Our target is the crossover junction endodeoxyribonuclease RuvC from Streptosporangiales: MTPQVMGIDLAAACSGIAMPRGTTHVIREPKARGKKRCLLDDLDRIDHVEEHVAGLLAHYAVDLAVIEDYAAGIKSAAAHRLAEIGGVVRLACHRAGVPIALVNVMHLKIYATGNGHAEKRDMAIAAYKRWNSAEFATDDECDAAWLRSMGMRRLGHPLEDLPQTHLAAMGKVAWPEVAEREAPC

Our starting binder is a nanobody of 122 residues: QVQLQESGGGLVQAGGSLRLSCAASGNINSNYVFGWYRQAPGKERELVAGILGEDGTIYADSVKGRFTISRDNAKNTVYLQMNSLKPEDTAVYYCAVVHRYARPPDGKYRYWGQGTQVTVSS

Predicted structure:
Amino acid sequence: MTPQVMGIDLAAACSGIAMPRGTTHVIREPKARGKKRCLLDDLDRIDHVEEHVAGLLAHYAVDLAVIEDYAAGIKSAAAHRLAEIGGVVRLACHRAGVPIALVNVMHLKIYATGNGHAEKRDMAIAAYKRWNSAEFATDDECDAAWLRSMGMRRLGHPLEDLPQTHLAAMGKVAWPEVAEREAPC
Amino acid sequence: QVQLQESGGGLVQAGGSLRLSCAASGNINSNYVFGWYRQAPGKERELVAGILGEDGTIYADSVKGRFTISRDNAKNTVYLQMNSLKPEDTAVYYCAVVHRYARPPDGKYRYWGQGTQVTVSS
């Protein structure tokens, strides 16, 4: 049975989701009420992201969510916004009983390109090279697709052949135990 | 318990339209979302269109731009407007109601209708 893996690339304005069948979806930040963002706008964003992820998890039988981890470093304002949506996404997965693997962006880049400092273009080129005719509207969708690929490989169904130098990134991830779905349908 | 009744299926020529309805009865609150699924012979059941929450929807790529899911909360009913139908859309279409915060191991927060046949002739 083909594993159902969701890849999630979090961003405050536009998060990318790779669906279990390989298509991609975006979650865009709702419009602000006025010219300056306020607390209610932040709550709308948090609520919107949570509703979308929880709704997607409700409609799909997901075996594993592979989510980009927070960047290490000192980014106070941007880090706070990302942590807000990251928290509700992780909670949605937890409540759905979906195991989570967290992937550092450098390891994601090594997996896709062999270079932990790859640029967004390099990630997209790698996707075209390996998956033939992959189309992504956003860099976040491309990254989500690579996150899904790592999870598919972890569960024994690799989507592409990769050099050993790329595969080394798989060992850097703390993979959860994945149980068979109780009632896939 | 939730009971779902689909209606609106049938035979239609390619290029035509159908509107499916699914009336839900029983104890449904805002934590439940509707979805339309389909199953063609020899294939697994797949999501066609789903409501994700108060304002979100998701569609299978094969139906984007042709199908529209909507709901009438007052009637506890969900609709699937199917336009520009193709023979490949031929399947049994199922309504589902799913708890937004599904919880294993009690995991039976997904309820299915009986299904309605849609057949698209060329």

Let's look at the site, numbering each chain sequentially rather than by an antibody scheme. The nanobody lies along the target helix that includes Glu50 through Tyr60. Its Val33, Tyr37, Leu47 and Ile51 gather around target His59, while Leu52, in CDR2, rests against target His52, Gly55 and Leu56. CDR3 reaches target Glu50, Ala54 and Ala58, and framework Glu44 forms a salt bridge with target Arg21.

Every structure here, and every gain, loss or tie, is a computational estimate rather than a measurement. Each variant changes the nanobody that is best so far, which we call the current lead.

## Variant 1: positions 35, 51 and 52

We begin with glycine 35 to leucine, isoleucine 51 to valine and leucine 52 to isoleucine. Together they are predicted to impair binding severely. In the lead, Gly35 grazes target His59, the Ile51 backbone hydrogen-bonds to that histidine, and Leu52 lies against the helix. The variant has no reliable placement. A leucine may be too bulky where glycine was, but we cannot separate the three changes.

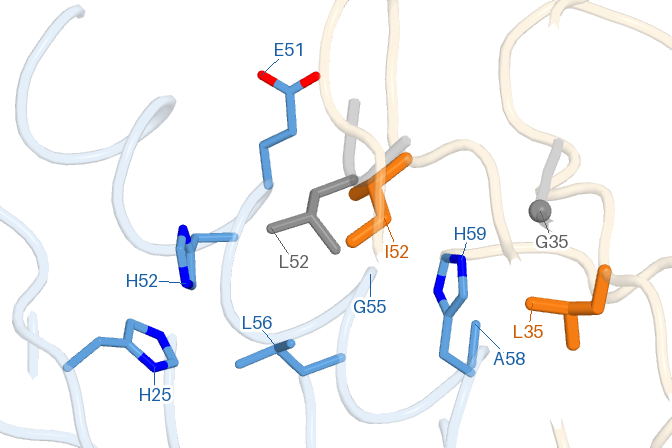
Leucine 52 to isoleucine and glycine 35 to leucine, with old side chains gray, new ones orange, and target residues including His52, Leu56 and His59 blue. Throughout, dashed lines are the polar contacts of just the one model drawn; only those that persist from model to model count as bonds in the text.

## Variant 2: position 101

Tyrosine 101 to arginine, in CDR3, comes out ahead in the prediction. The tyrosine hydrogen-bonds to target Glu50 and touches target Ala54; the arginine makes a salt bridge with that glutamate. Binder Asp61 also gains a hydrogen bond to target Thr23. Pairing opposite charges plausibly outweighs the drawback of sitting near the target's positive Arg95. This becomes the current lead.

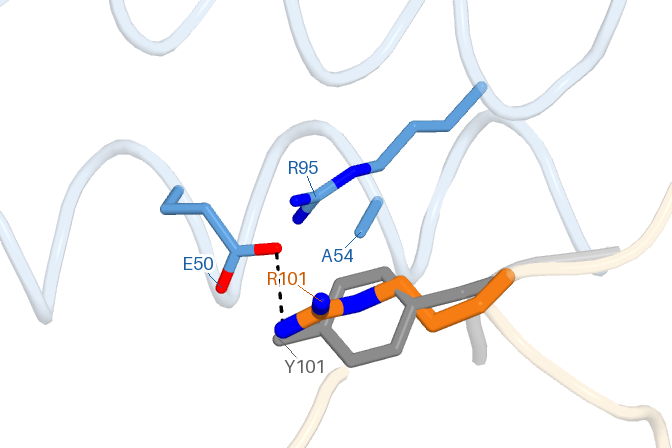
Tyrosine 101 to arginine, beside target Glu50, Ala54 and Arg95.

## Variant 3: positions 55, 56 and 98

Next come aspartate 55 to asparagine, glycine 56 to lysine and valine 98 to arginine. This variant falls far behind in the prediction. Removing the charge of Asp55 near target Glu51 sounds helpful, but long, charged side chains arrive where Gly56 skims target His52 and Val98 meets target Ala58. Crowding is possible, though there is no dependable model of the complex to check.

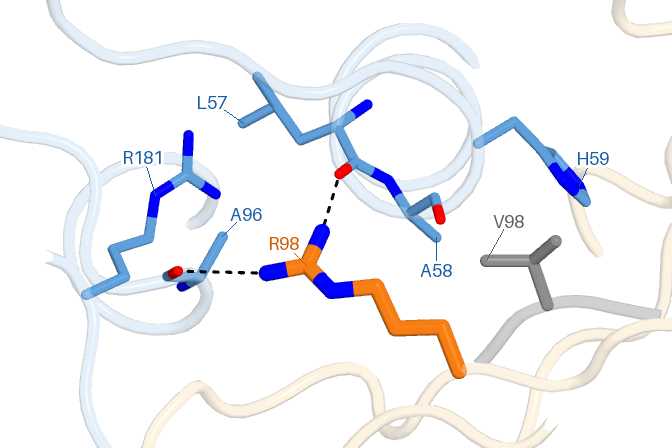
Valine 98 to arginine, near target Leu57, Ala58 and His59.

## Variant 4: position 53

Glycine 53 to threonine, in CDR2, is predicted to impair binding greatly. Glycine hardly reaches target Glu51, whereas threonine sits against both it and target His52. However, binder Glu54 loses its backbone hydrogen bond to target Glu51, and binder Arg100 trades its salt bridge with target Glu50 for contacts with Glu51. The cost may lie in disturbing these neighbors.

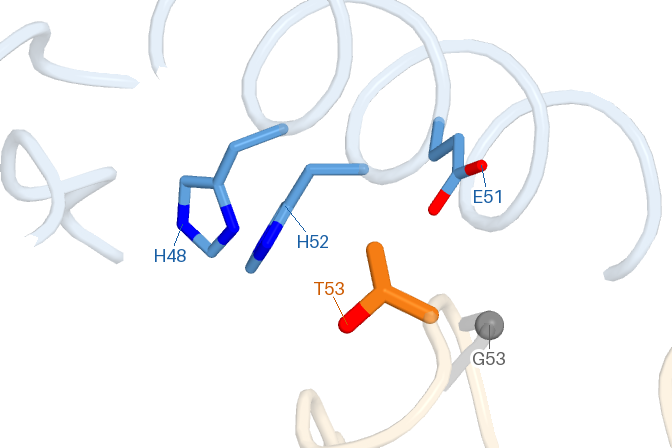
Glycine 53 to threonine, with target His48, Glu51 and His52.

## Variant 5: position 54

With glutamate 54 to proline, the design comes out behind in the prediction. Proline still touches target Glu51, but the backbone hydrogen bond to it disappears, as does the bond from binder Asp61 to target Thr23. Proline has no amide hydrogen to donate and restricts the backbone, either of which could explain the setback.

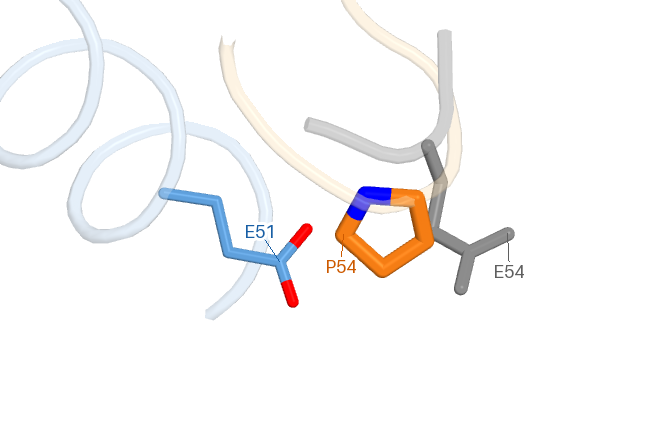
Glutamate 54 to proline, next to target Glu51.

## Variant 6: positions 33, 100 and 103

Now take valine 33 to histidine, arginine 100 to valine and arginine 103 to histidine. The prediction puts this set far behind. In the lead, Val33 contacts target His59, Arg100 pairs with target Glu50, and Arg103 lies along target Ala96 and Gly97. Valine cannot keep that salt bridge, but with three changes and no trustworthy placement, the cause stays open.

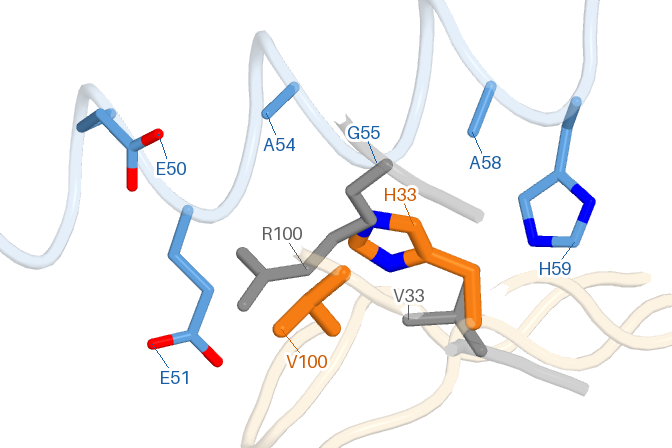
Arginine 100 to valine and valine 33 to histidine, overlaid on the lead's pose near target Glu50, Ala54 and His59.

## Variant 7: positions 34, 58 and 100

Phenylalanine 34 to valine, isoleucine 58 to serine and arginine 100 to tryptophan are predicted to impair binding sharply. The lead uses the Phe34 backbone to bond with target His59, Ile58 to cover target His25 and Leu56, and Arg100 to reach target Glu50. No convincing complex emerges for the variant. Serine offers less nonpolar surface and tryptophan has no charge, so several losses may add up.

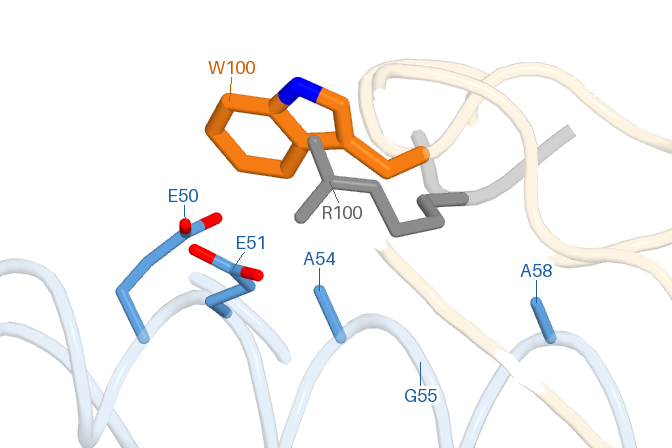
Arginine 100 to tryptophan, superimposed on the lead's pose beside target Glu50, Glu51 and Ala54.

## Variant 8: position 52

Leucine 52 to lysine, on its own, comes out far behind in the prediction. Leucine fits against target His52, Gly55 and Leu56, where the glycine leaves room on the helix surface. With lysine, the nanobody's position becomes uncertain. A reasonable inference is that this patch suits leucine's nonpolar shape and poorly accommodates a charge.

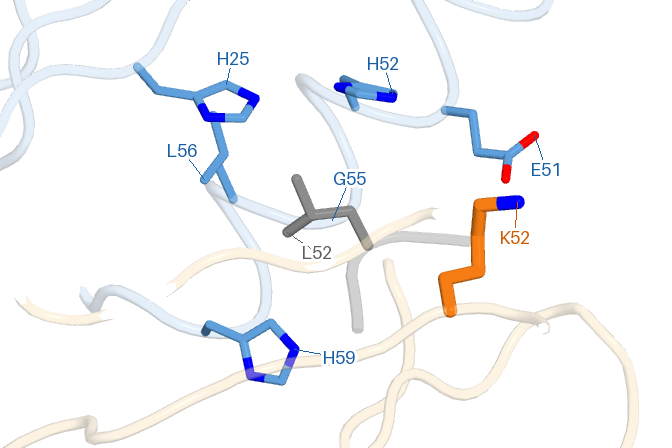
Leucine 52 to lysine, laid onto the lead's pose at target His52, Gly55 and Leu56.

## Variant 9: positions 33, 52 and 58

Here we have valine 33 to asparagine, leucine 52 to valine and isoleucine 58 to leucine, a combination predicted to impair binding heavily. The original side chains cover a stretch including target His52, Leu56 and His59. Making one polar, shortening another and reshaping the third may loosen that fit, although the variant cannot be placed well enough to tell.

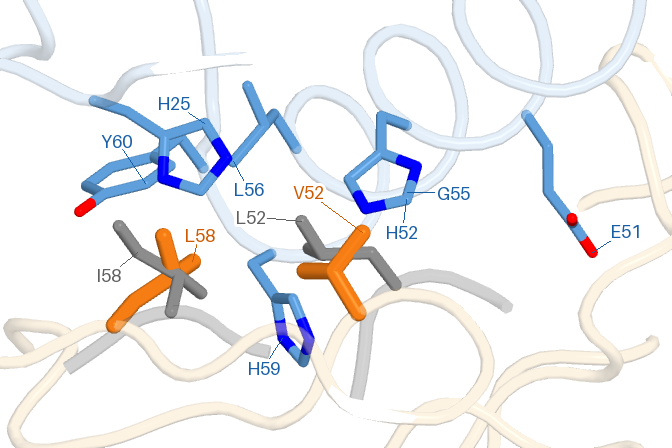
Leucine 52 to valine and isoleucine 58 to leucine, around target His25, His52 and Leu56.

## Variant 10: positions 52, 55 and 101

Leucine 52 to isoleucine, aspartate 55 to threonine and arginine 101 to tyrosine leave the design far behind in the prediction. Ile52 keeps target His52 and Gly55 but loses Leu56, and Tyr101 returns to a hydrogen bond with target Glu50 in place of the salt bridge. Thr55 removes a repulsion with target Glu51, apparently too little to compensate.

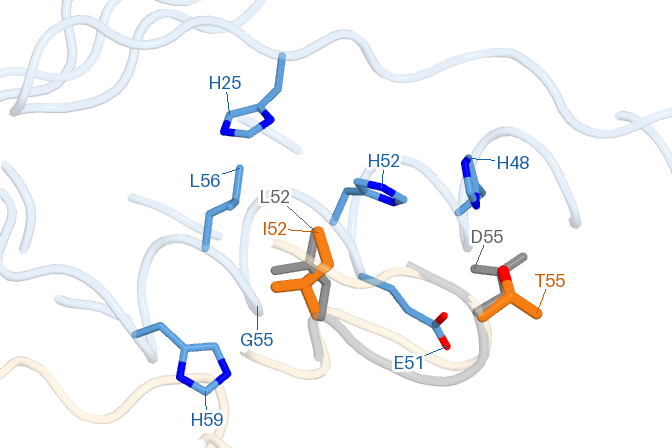
Leucine 52 to isoleucine and aspartate 55 to threonine, facing target Glu51, His52 and Leu56.

## Variant 11: positions 51, 57 and 58

Consider isoleucine 51 to valine, threonine 57 to serine and isoleucine 58 to leucine. These are predicted to impair binding by a wide margin. Val51 keeps the backbone bond to target His59, and Leu58 even adds target Tyr60 to its contacts. Ser57 loses a glancing contact with target His25, and binder Asp61 its bond to target Thr23, while CDR3 gains hydrogen bonds. The contacts do not explain so large a drop.

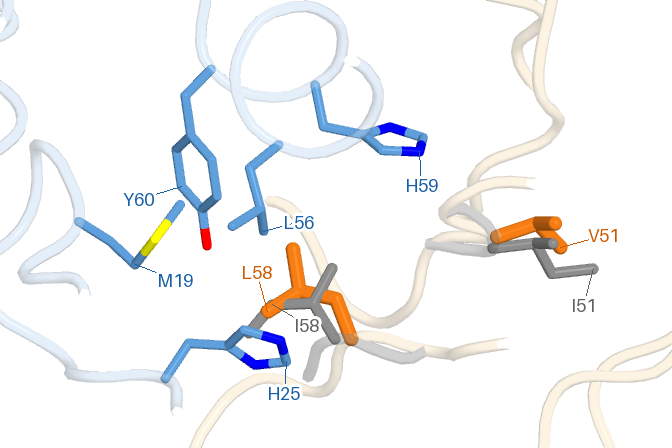
Isoleucine 58 to leucine and isoleucine 51 to valine, with target His25, Leu56, His59 and Tyr60.

## Variant 12: positions 33, 99 and 100

Valine 33 to leucine, histidine 99 to asparagine and arginine 100 to lysine are predicted to improve binding. At position 33, contact shifts from target His59 to Gly55, while position 99 still only brushes target Ala58. Lys100 stays against target Ala54 but lacks arginine's salt bridge, and binder Arg110 gains a hydrogen bond to the backbone of target His59. The fit along the helix may be better, though no single change can take the credit. All three carry forward.

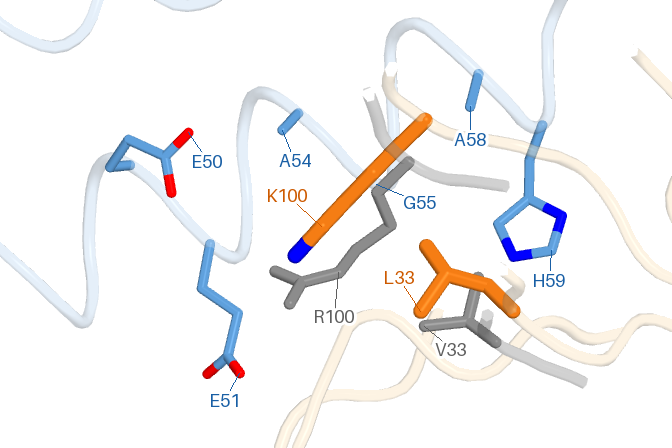
Arginine 100 to lysine and valine 33 to leucine, along target Glu50, Ala54, Gly55 and His59.

## Variant 13: positions 52, 100 and 110

With leucine 52 to isoleucine, lysine 100 to arginine and arginine 110 to tyrosine, the variant comes out far behind in the prediction. Again Ile52 misses target Leu56. Arg100 makes only faint contacts, and Tyr110 bonds to the target backbone at Ala58 but no longer at His59. The hold on the helix seems to slacken in several places.

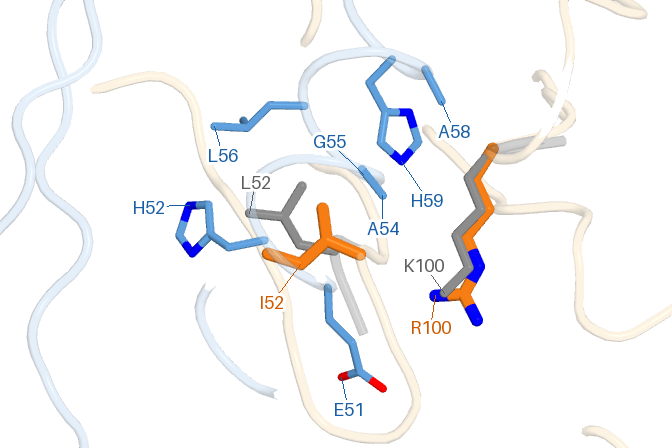
Leucine 52 to isoleucine and lysine 100 to arginine, near target His52, Ala54 and Leu56.

## Variant 14: position 53

Glycine 53 to threonine returns on the current lead, and predicted binding is essentially unchanged. As before, threonine meets target Glu51 and His52, and binder Glu54 loses its backbone bond. This time, binder Lys100 and Arg101 both form salt bridges with target Glu51, and the repulsion from binder Asp55 disappears. That compensation may be why a previously costly change is now tolerated. The lead stays as it is.

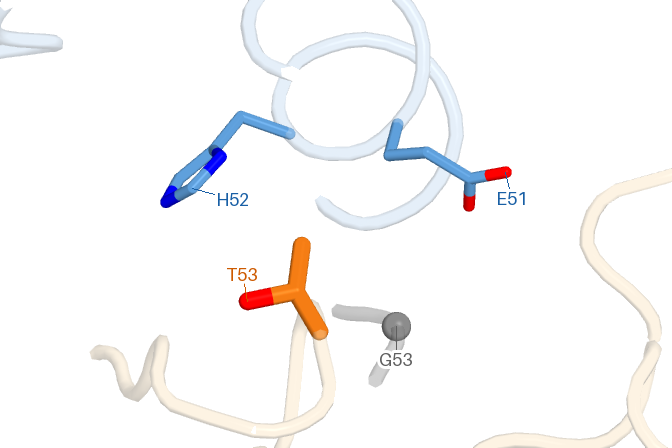
Glycine 53 to threonine, against target Glu51 and His52.

## Variant 15: positions 52, 56 and 109

Leucine 52 to aspartate, glycine 56 to proline and tyrosine 109 to glutamine are predicted to impair binding drastically. The lead has Leu52 on its helix patch, Gly56 just reaching target His52, and Tyr109 bonded to the backbone of target Ala58. The variant finds no credible arrangement. A charge on that patch and a stiffer CDR2 could both contribute.

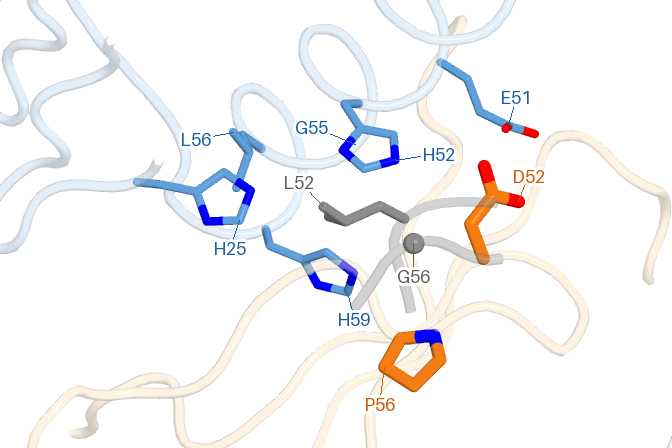
Leucine 52 to aspartate and glycine 56 to proline, overlaid on the lead's pose by target His52, Gly55 and Leu56.

## Variant 16: positions 53, 104 and 105

Glycine 53 to threonine, proline 104 to lysine and proline 105 to tyrosine come out ahead in the prediction. Neither proline contacts the target consistently. Lys104 now forms a salt bridge with target Asp63 and a hydrogen bond to the backbone of target Ala61, while Tyr105 grazes target Glu180 and Arg181. Thr53 makes its familiar contacts, and binder Glu44 gains hydrogen bonds to target Thr2. Since threonine alone is neutral on this lead, the gain probably involves the CDR3 pair. All three changes are kept.

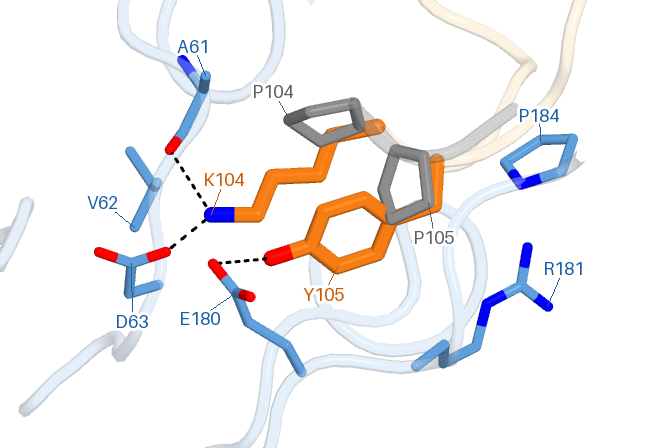
Proline 104 to lysine and proline 105 to tyrosine, with target Ala61, Asp63, Glu180 and Arg181.

## The design and its target

That variant is the best overall, far ahead of the start in the prediction: QVQLQESGGGLVQAGGSLRLSCAASGNINSNYLFGWYRQAPGKERELVAGILTEDGTIYADSVKGRFTISRDNAKNTVYLQMNSLKPEDTAVYYCAVVNKRARKYDGKYRYWGQGTQVTVSS

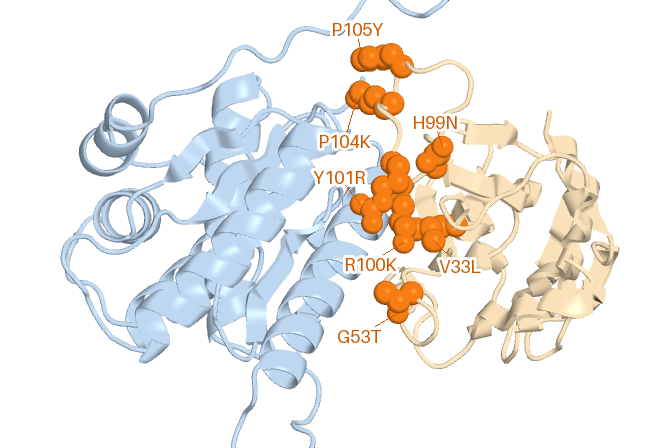
The whole final complex, with the target pale blue, the binder pale orange and side chains that differ from the start as orange spheres.

So what does this target want? The predictions favor close nonpolar contact along its helix, supplied by binder Leu33, Leu47, Leu52, Ile58 and Val98. Hydrogen bonds accompany that contact: binder Tyr37 and the Ile51 backbone engage target His59, while binder Tyr109 and Arg110 hold the target backbone around Ala58.

They also favor long, positive side chains facing the acidic residues at either end of this stretch. Binder Arg101 opposite target Glu50 has the support of a single change, while Lys104 opposite target Asp63 arrives as part of a group.

Finally, they favor leaving binder Leu52 alone. Every variant replacing it falls far behind, although only lysine is tested by itself. Ile58 earns a similar caution, from combined changes only. Avoid proline at binder position 54, and judge threonine at position 53 together with its surroundings, because added contact there does not by itself improve predicted binding.